Designing a minibinder against a Corynebacterium DUF222 domain-containing protein

Target sequence: MATEMTKPMRAHTDKILGTLEDILHTVITVGVATAERDQLTAELDEIRAQRSQIPTATAAGAGRWTKAAAARTKKLRKKHAKTLAAAEAREQQRATSRRARTTTATTAACTATTTDDNADQALDLPYTDEHLELLRHTTALLRNRSQSLQRSARVTTGALHAAIRQEIHRVNLDYSTLPRMSLTATAACHDYHQAADEQWKEHGAEVLIRRPCLR

Starting binder: MFDKNNFDDIFEIMMDLYLDKMSEEKRKKFIEKYFSDSEKREKLRKEFRQLFEFLIFIYGDDDDDDEEDDDEIINALFEFFEELFEEYFV

Predicted starting complex, target first:
Amino acid sequence: MATEMTKPMRAHTDKILGTLEDILHTVITVGVATAERDQLTAELDEIRAQRSQIPTATAAGAGRWTKAAAARTKKLRKKHAKTLAAAEAREQQRATSRRARTTTATTAACTATTTDDNADQALDLPYTDEHLELLRHTTALLRNRSQSLQRSARVTTGALHAAIRQEIHRVNLDYSTLPRMSLTATAACHDYHQAADEQWKEHGAEVLIRRPCLR
Amino acid sequence: MFDKNNFDDIFEIMMDLYLDKMSEEKRKKFIEKYFSDSEKREKLRKEFRQLFEFLIFIYGDDDDDDEEDDDEIINALFEFFEELFEEYFV
Repeated sequence: MATEMTKPMRAHTDKILGTLEDILHTVITVGVATAERDQLTAELDEIRAQRSQIPTATAAGAGRWTKAAAARTKKLRKKHAKTLAAAEAREQQRATSRRARTTTATTAACTATTTDDNADQALDLPYTDEHLELLRHTTALLRNRSQSLQRSARVTTGALHAAIRQEIHRVNLDYSTLPRMSLTATAACHDYHQAADEQWKEHGAEVLIRRPCLR
Repeated sequence: MFDKNNFDDIFEIMMDLYLDKMSEEKRKKFIEKYFSDSEKREKLRKEFRQLFEFLIFIYGDDDDDDEEDDDEIINALFEFFEELFEEYFV
């Protein structure tokens, strides 16, 4: 392993430590027991200190920080899954509401099919446990699909690239709409994208060119 | 033993670090130079090897800590990355 940090190594280290910082801040802000809050606050202070030291860190030292931070992020996401999913859904709902003024044929069609596109858009509306679990699974599915599609878009051109970009747009649109979906709509979204992901993995990007755009 | 999920994570990191913000035209030129200019290719492969070693240290499985396994993983990453580049270039 190299002894000196390179620019890509510093960038990656900062990204991973920053992800943990954001998670810690979210969990602390939503609220936990006082003893846990104090522990998380101390961890947050340590991560901030590590990020400030990146310019002078060795590769081995930064590697140890990054490895520990990635593992800790995984544990926090598991332990605080409901809190983090609720915060993510609420942020998506706020972003969607800020952009809801723009009308398009696709947006109008989606709006026309929902019964709660009115003043029922409460920012703190709780989800049932069943709905929240499905929302978490669907969020992960859409993120994984987006990553896989973007990976292919980076190395394709022409009609295939355009088809991949259209599928990315569909995934992102559904992702932004998730917080406003009913339990039944969320399940339908999940099932559609799971089936599409299976076709993508089995047949590759060519399935997007031949697939009818009806849903 | 190298986890397939960690391989996918390393690949995504490499794409984000090098290709993600390039235009389609710049990506094509980058890939063309990689295959046509052996001096730039070897310099870039050296930089990639250092980054792969760093990422394997972070995301690699520690229960089989063998340097031969690390070299095998690095070679697999290069093969996968270069195979993807060849598909794009052609």

All structures and outcomes here are computed predictions, not laboratory measurements.

1. The first trial combines E24N and I58Y. Binder E24 has no lasting target contact, while I58, in helix 3, rests against target G63, T66 and K67. Is this variant a predicted improvement over the starting design, our initial reference? No, it is a large step backward, and the model cannot place it reliably. A tyrosine ring may be too bulky so near the target's backbone, though E24N could contribute.

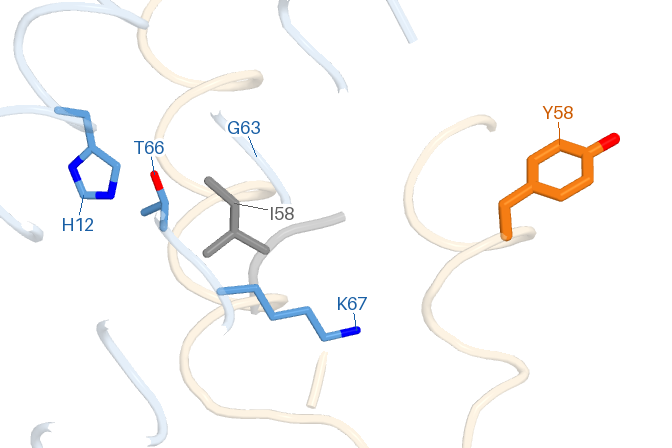
I58Y near target H12, G63, T66 and K67, with the old side chain gray, the new one orange and target residues blue. Here and below, any dashes link polar atoms that lie close in one sampled model; the discussion ignores those that don't recur across predictions.

2. Next come D20S and L77I. Binder D20, in helix 1, forms a salt bridge with target R154; L77 has no regular partner. How does predicted binding shift, if at all? It shifts upward, and both substitutions enter the reference. The binder takes a different pose, in which neither new residue holds a steady contact. Losing the salt bridge may free it to sit elsewhere, but the contacts do not settle which substitution helps.

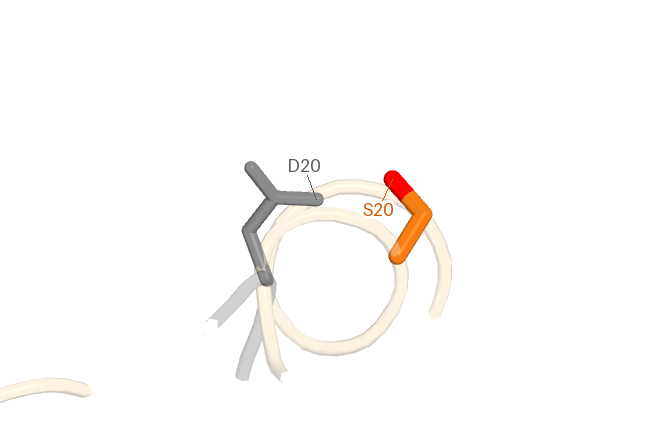
D20S, with no target residue near enough to draw.

3. In helix 4, binder E83 grazes target K7, and E86 has no stable contact. True or false: with E83Q and E86V, the binder is predicted to bind less well than the reference. False; it does about as well, so the reference stays. Although the pose changes, Q83 still brushes K7 and V86 remains unengaged, suggesting that neither charge is essential.

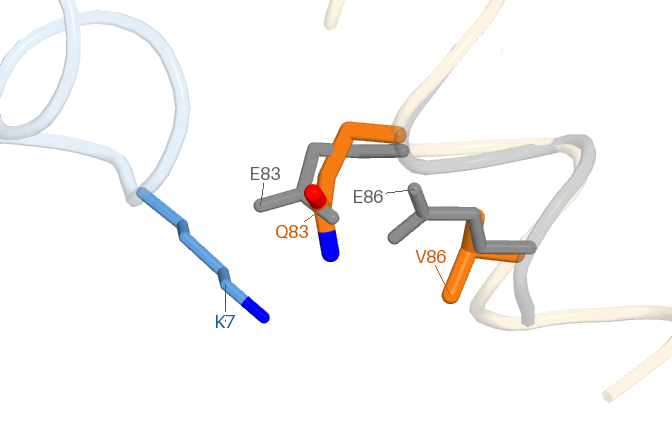
E83Q and E86V with target K7.

4. In helix 3, binder E53 skims target M1 and A2, while F54 nestles among target M5, M9, A59, A62 and G63. Do E53W and F54Y improve on the reference? No, the prediction is on par, and neither is kept. In a shifted pose, W53 makes no lasting contact. Y54 retains most of the packing, reaches target M1, and hydrogen-bonds to target T13 and the G63 backbone. The pocket appears to accept either aromatic ring, with no net gain from the added bonds in this pairing.

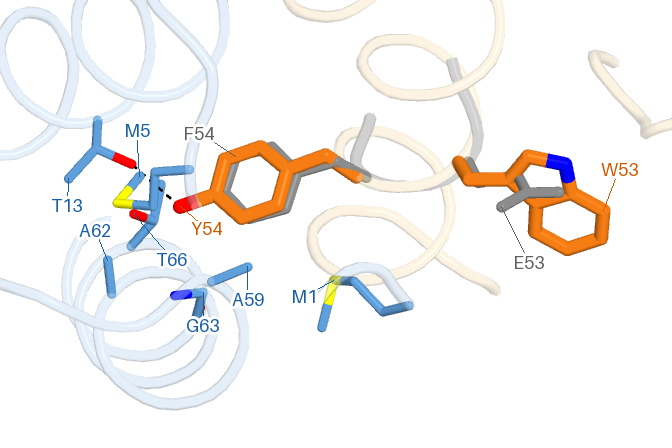
F54Y and E53W with target M1, M5, T13, A59, A62, G63 and T66.

5. Now F54Q is paired with E79Y. Binder F54 fills that largely nonpolar pocket, and E79 forms a salt bridge with target K15. Which way does predicted binding move? Sharply downward, with no dependable pose. Polar glutamine is probably a poor replacement for a ring among methionines and alanines, but the salt bridge is removed too, so the blame cannot be assigned.

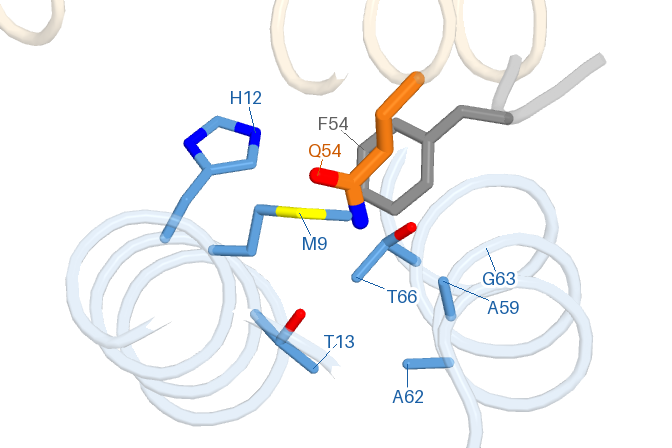
F54Q with target M9, H12, T13, A59, A62, G63 and T66.

6. Binder Q50 lies against target A2 and T6, whereas E82 has no consistent partner. True or false: Q50V with E82T weakens predicted binding. True, it binds less well in the model. V50 only grazes target M9, and T82 makes no steady contact. As the pose shifts, some packing is gained elsewhere, but binder F54 loses target M5 and E79 loses K15. Valine may be too short to reach the start of the target chain.

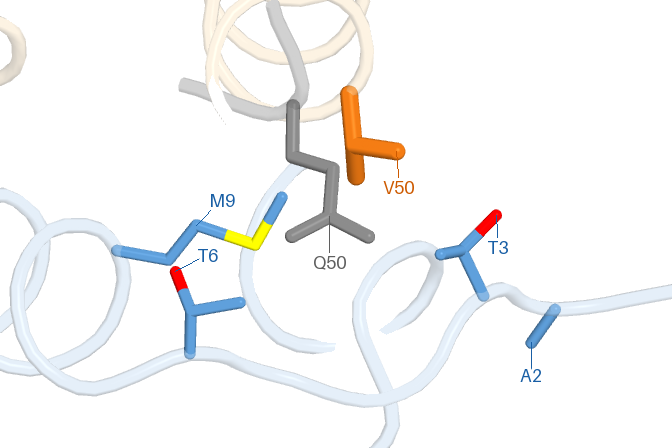
Q50V with target A2, T3, T6 and M9.

7. This trial combines Q50E, at the same spot beside target A2 and T6, with F80G, which removes a ring resting on target P8. Is it a predicted improvement? No, it is about level, and the reference stands. E50 still reaches A2, perhaps because it matches glutamine in length, while G80 hardly touches P8. New contacts in the shifted pose may compensate, including binder L84 on P8 and a salt bridge from binder D62 to target K74.

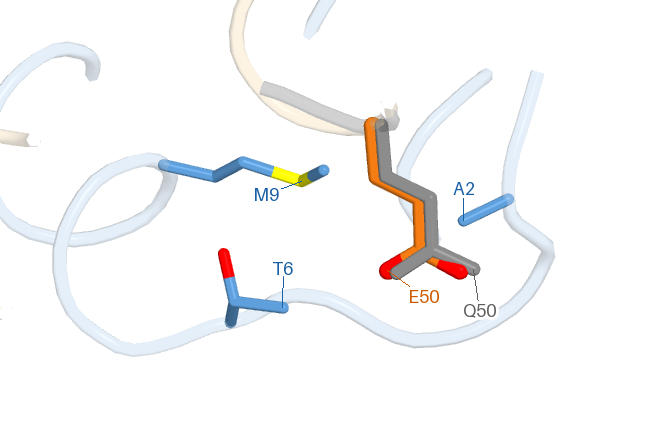
Q50E with target A2, T6 and M9.

8. Binder E53 lightly touches target M1 and A2, and D69 forms a salt bridge with target K74. How do E53K and D69L shift predicted binding? It shifts downward. The pose moves, and neither new residue holds on to the target. Since position 53 tolerated tryptophan in trial 4, the lost salt bridge is the likelier cause, although the lysine's charge may also matter.

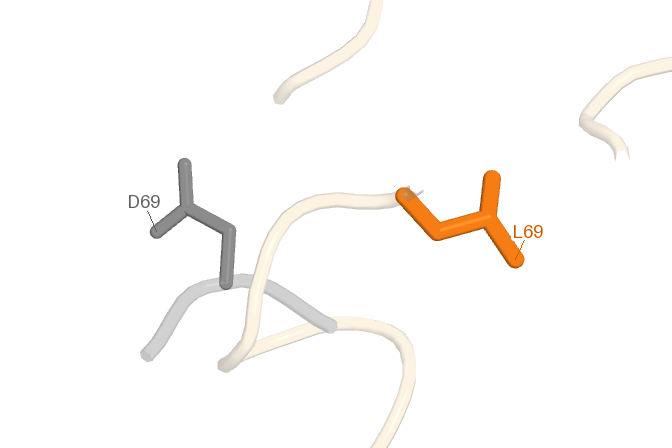
D69L, with no target residue within drawing range.

9. Binder F57, in helix 3, leans on target M1 and G63, and F80 on target P8. True or false: F57P with F80G lowers predicted binding. True, and by a wide margin. In a different pose, P57 just brushes target K67 and G80 has no firm contact. Because F80G was tolerated in trial 7, suspicion falls on proline, which removes a ring and tends to disrupt helices.

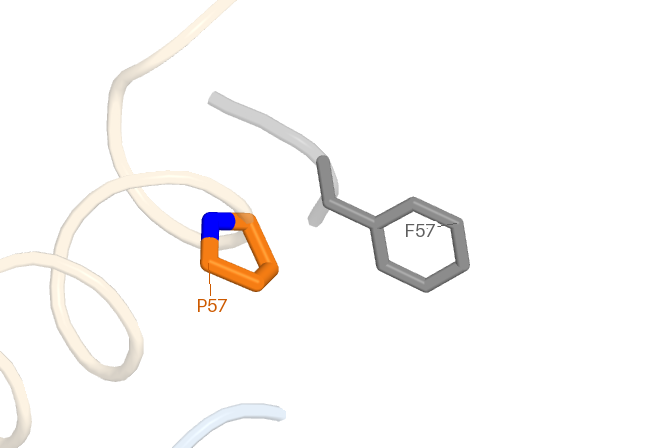
F57P, with no target residue close enough to show.

10. Binder F54 occupies the pocket around target M5 and M9, and I58 sits against target G63, T66 and K67. Do F54M and I58M make a predicted improvement? No, they are a major setback, leaving the binder without a trustworthy pose. Methionine is nonpolar but flexible, so one or both sites probably need a particular shape as well as hydrophobicity.

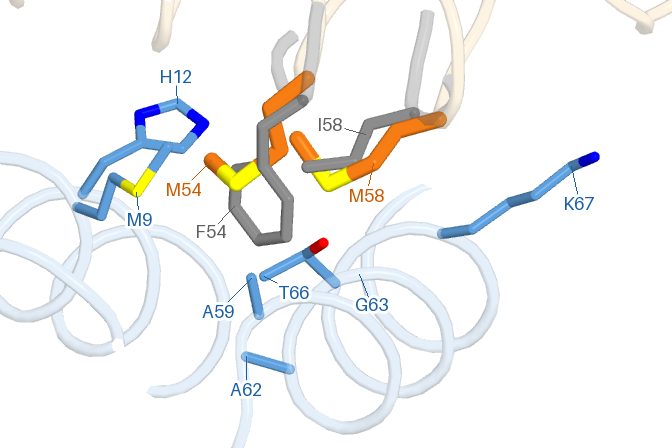
F54M and I58M with target M9, H12, A59, A62, G63, T66 and K67.

11. Binder K26 has no persistent contact, while Y59 both presses against target H12 and hydrogen-bonds to it. What happens to predicted binding with K26Y and Y59M? It drops steeply. The pose shifts, and neither new residue engages the target steadily. Methionine lacks both the ring and the hydroxyl of tyrosine, so losing the hold on H12 is the probable cause.

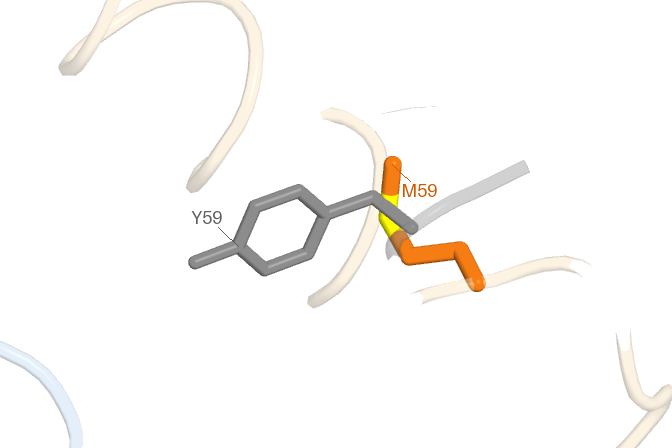
Y59M, with no target residue near enough to appear.

12. Consider K26R and E83D, where binder K26 has no regular partner and E83 grazes target K7. True or false: predicted binding falls below the reference. False; it is much the same, and the reference is retained. Neither new residue makes a steady contact, though in the shifted pose binder E67 and E68 reach target R165. Both substitutions preserve charge at peripheral positions, which may explain the tolerance.

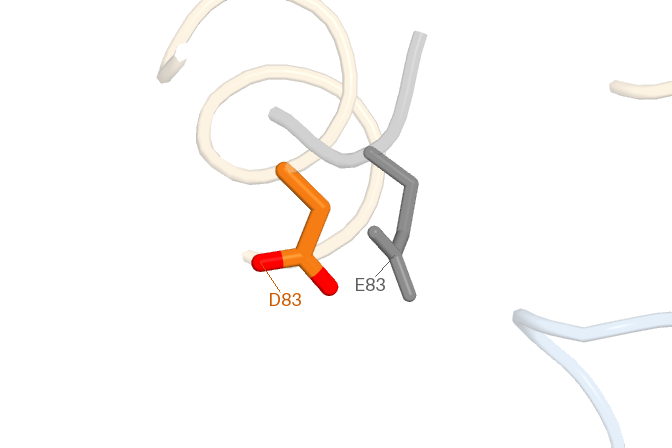
E83D, with no target residue in drawing range.

13. F54L alters the ring between target M5, M9 and A59, and N75S shortens a binder residue that skims target K15. Is the pair a predicted improvement? No, it is far worse, and no convincing pose emerges. Position 54 has now fared badly with glutamine, methionine and leucine, yet held up with tyrosine. That points to a need for an aromatic ring, although each trial included another substitution.

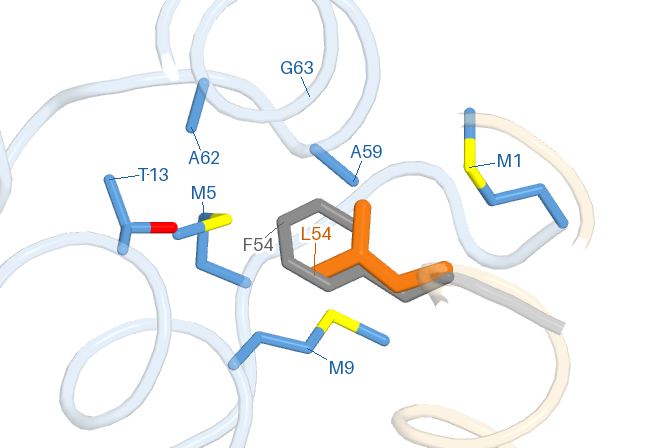
F54L with target M1, M5, M9, T13, A59, A62 and G63.

14. Binder L55 lies against target H12, and E68 makes glancing contact with target K74. Where do L55E and E68L take predicted binding? Far downward, and the binder's placement becomes uncertain. Burying a charge in the nonpolar face of helix 3 is plausibly costly, though removing an acid near the lysine may add to the loss.

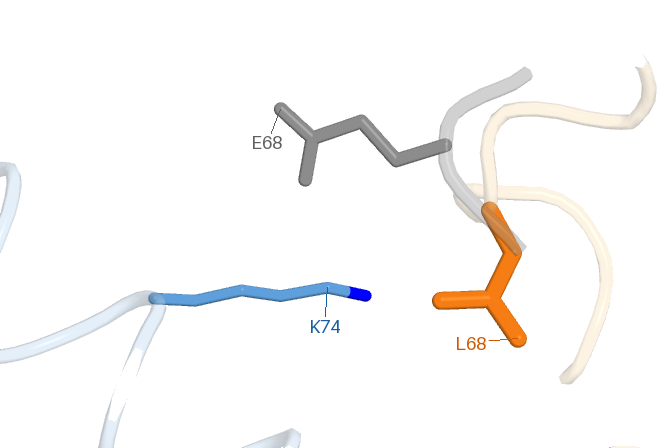
E68L with target K74.

15. Binder L51 rests on target P8, and I58 on target G63, T66 and K67. True or false: L51Y with I58E is predicted to bind less well. True, much less well, and the model finds no reliable pose. Tyrosine may crowd P8, and glutamate may pack poorly despite the nearby lysine. Every variant replacing I58 has fared badly, suggesting that isoleucine's compact, branched shape matters.

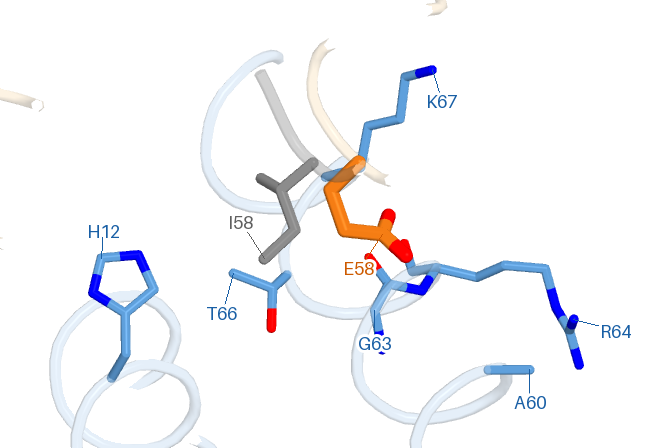
I58E with target H12, A60, G63, R64, T66 and K67.

16. Neither binder K21, in helix 1, nor E25, in helix 2, has a lasting target contact. Are K21F and E25K a predicted improvement over the reference? Yes, and both are carried forward. F21 settles against target L135, R136 and T139, while K25 remains unengaged. The pose shifts, bringing binder M1 onto target L173, I13 onto P179 and M14 onto Y175. The ring probably anchors helix 1 on this further patch, though it is not tested apart from E25K.

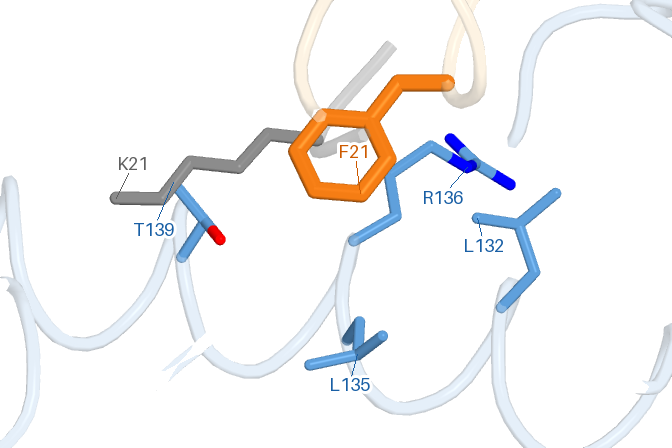
K21F with target L132, L135, R136 and T139.

The best design overall carries D20S, K21F, E25K and L77I, and is predicted to bind far better than the start, with a confidently modelled interface.

Final binder: MFDKNNFDDIFEIMMDLYLSFMSEKKRKKFIEKYFSDSEKREKLRKEFRQLFEFLIFIYGDDDDDDEEDDDEIINAIFEFFEELFEEYFV

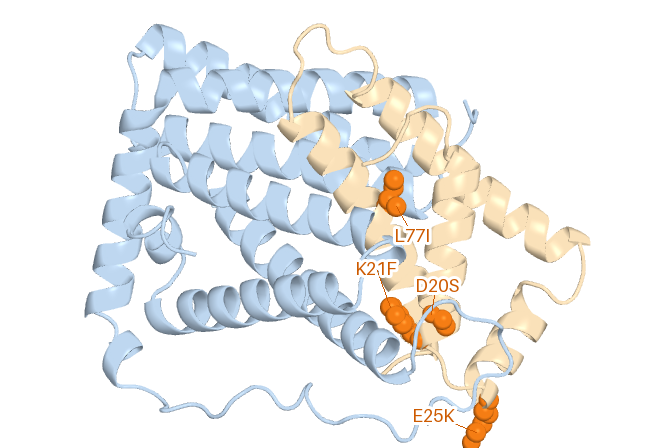
The final complex, with the target pale blue, the binder pale orange and side chains that differ from the start as orange spheres.

What does this target want from a binder? The predictions favor a closely fitted helix 3: an aromatic ring at 54 in the pocket around target M5, M9 and A59, phenylalanine at 57 and isoleucine at 58 over target G63, leucine at 51 on target P8, and leucine at 55 and tyrosine at 59 against target H12. A long polar side chain suits position 50.

They also favor nonpolar packing from helix 1, with F21 on target L135, R136 and T139, and M14 and Y18 on target Y175, alongside a small, uncharged serine at 20. In the final model, helix 4 adds F78 against target L142 and Y175, and its acids meet the target's basic residues, including D69 with K74, E68 with R165 and E72 with K15.

Since substitutions always came in pairs, these preferences are inferences. The predictions argue against proline in helix 3, nonaromatic residues at 54 or 59, a charge at 55, any tested replacement of I58, and loss of the acid at 69. Positions 83 and 86 appear more forgiving.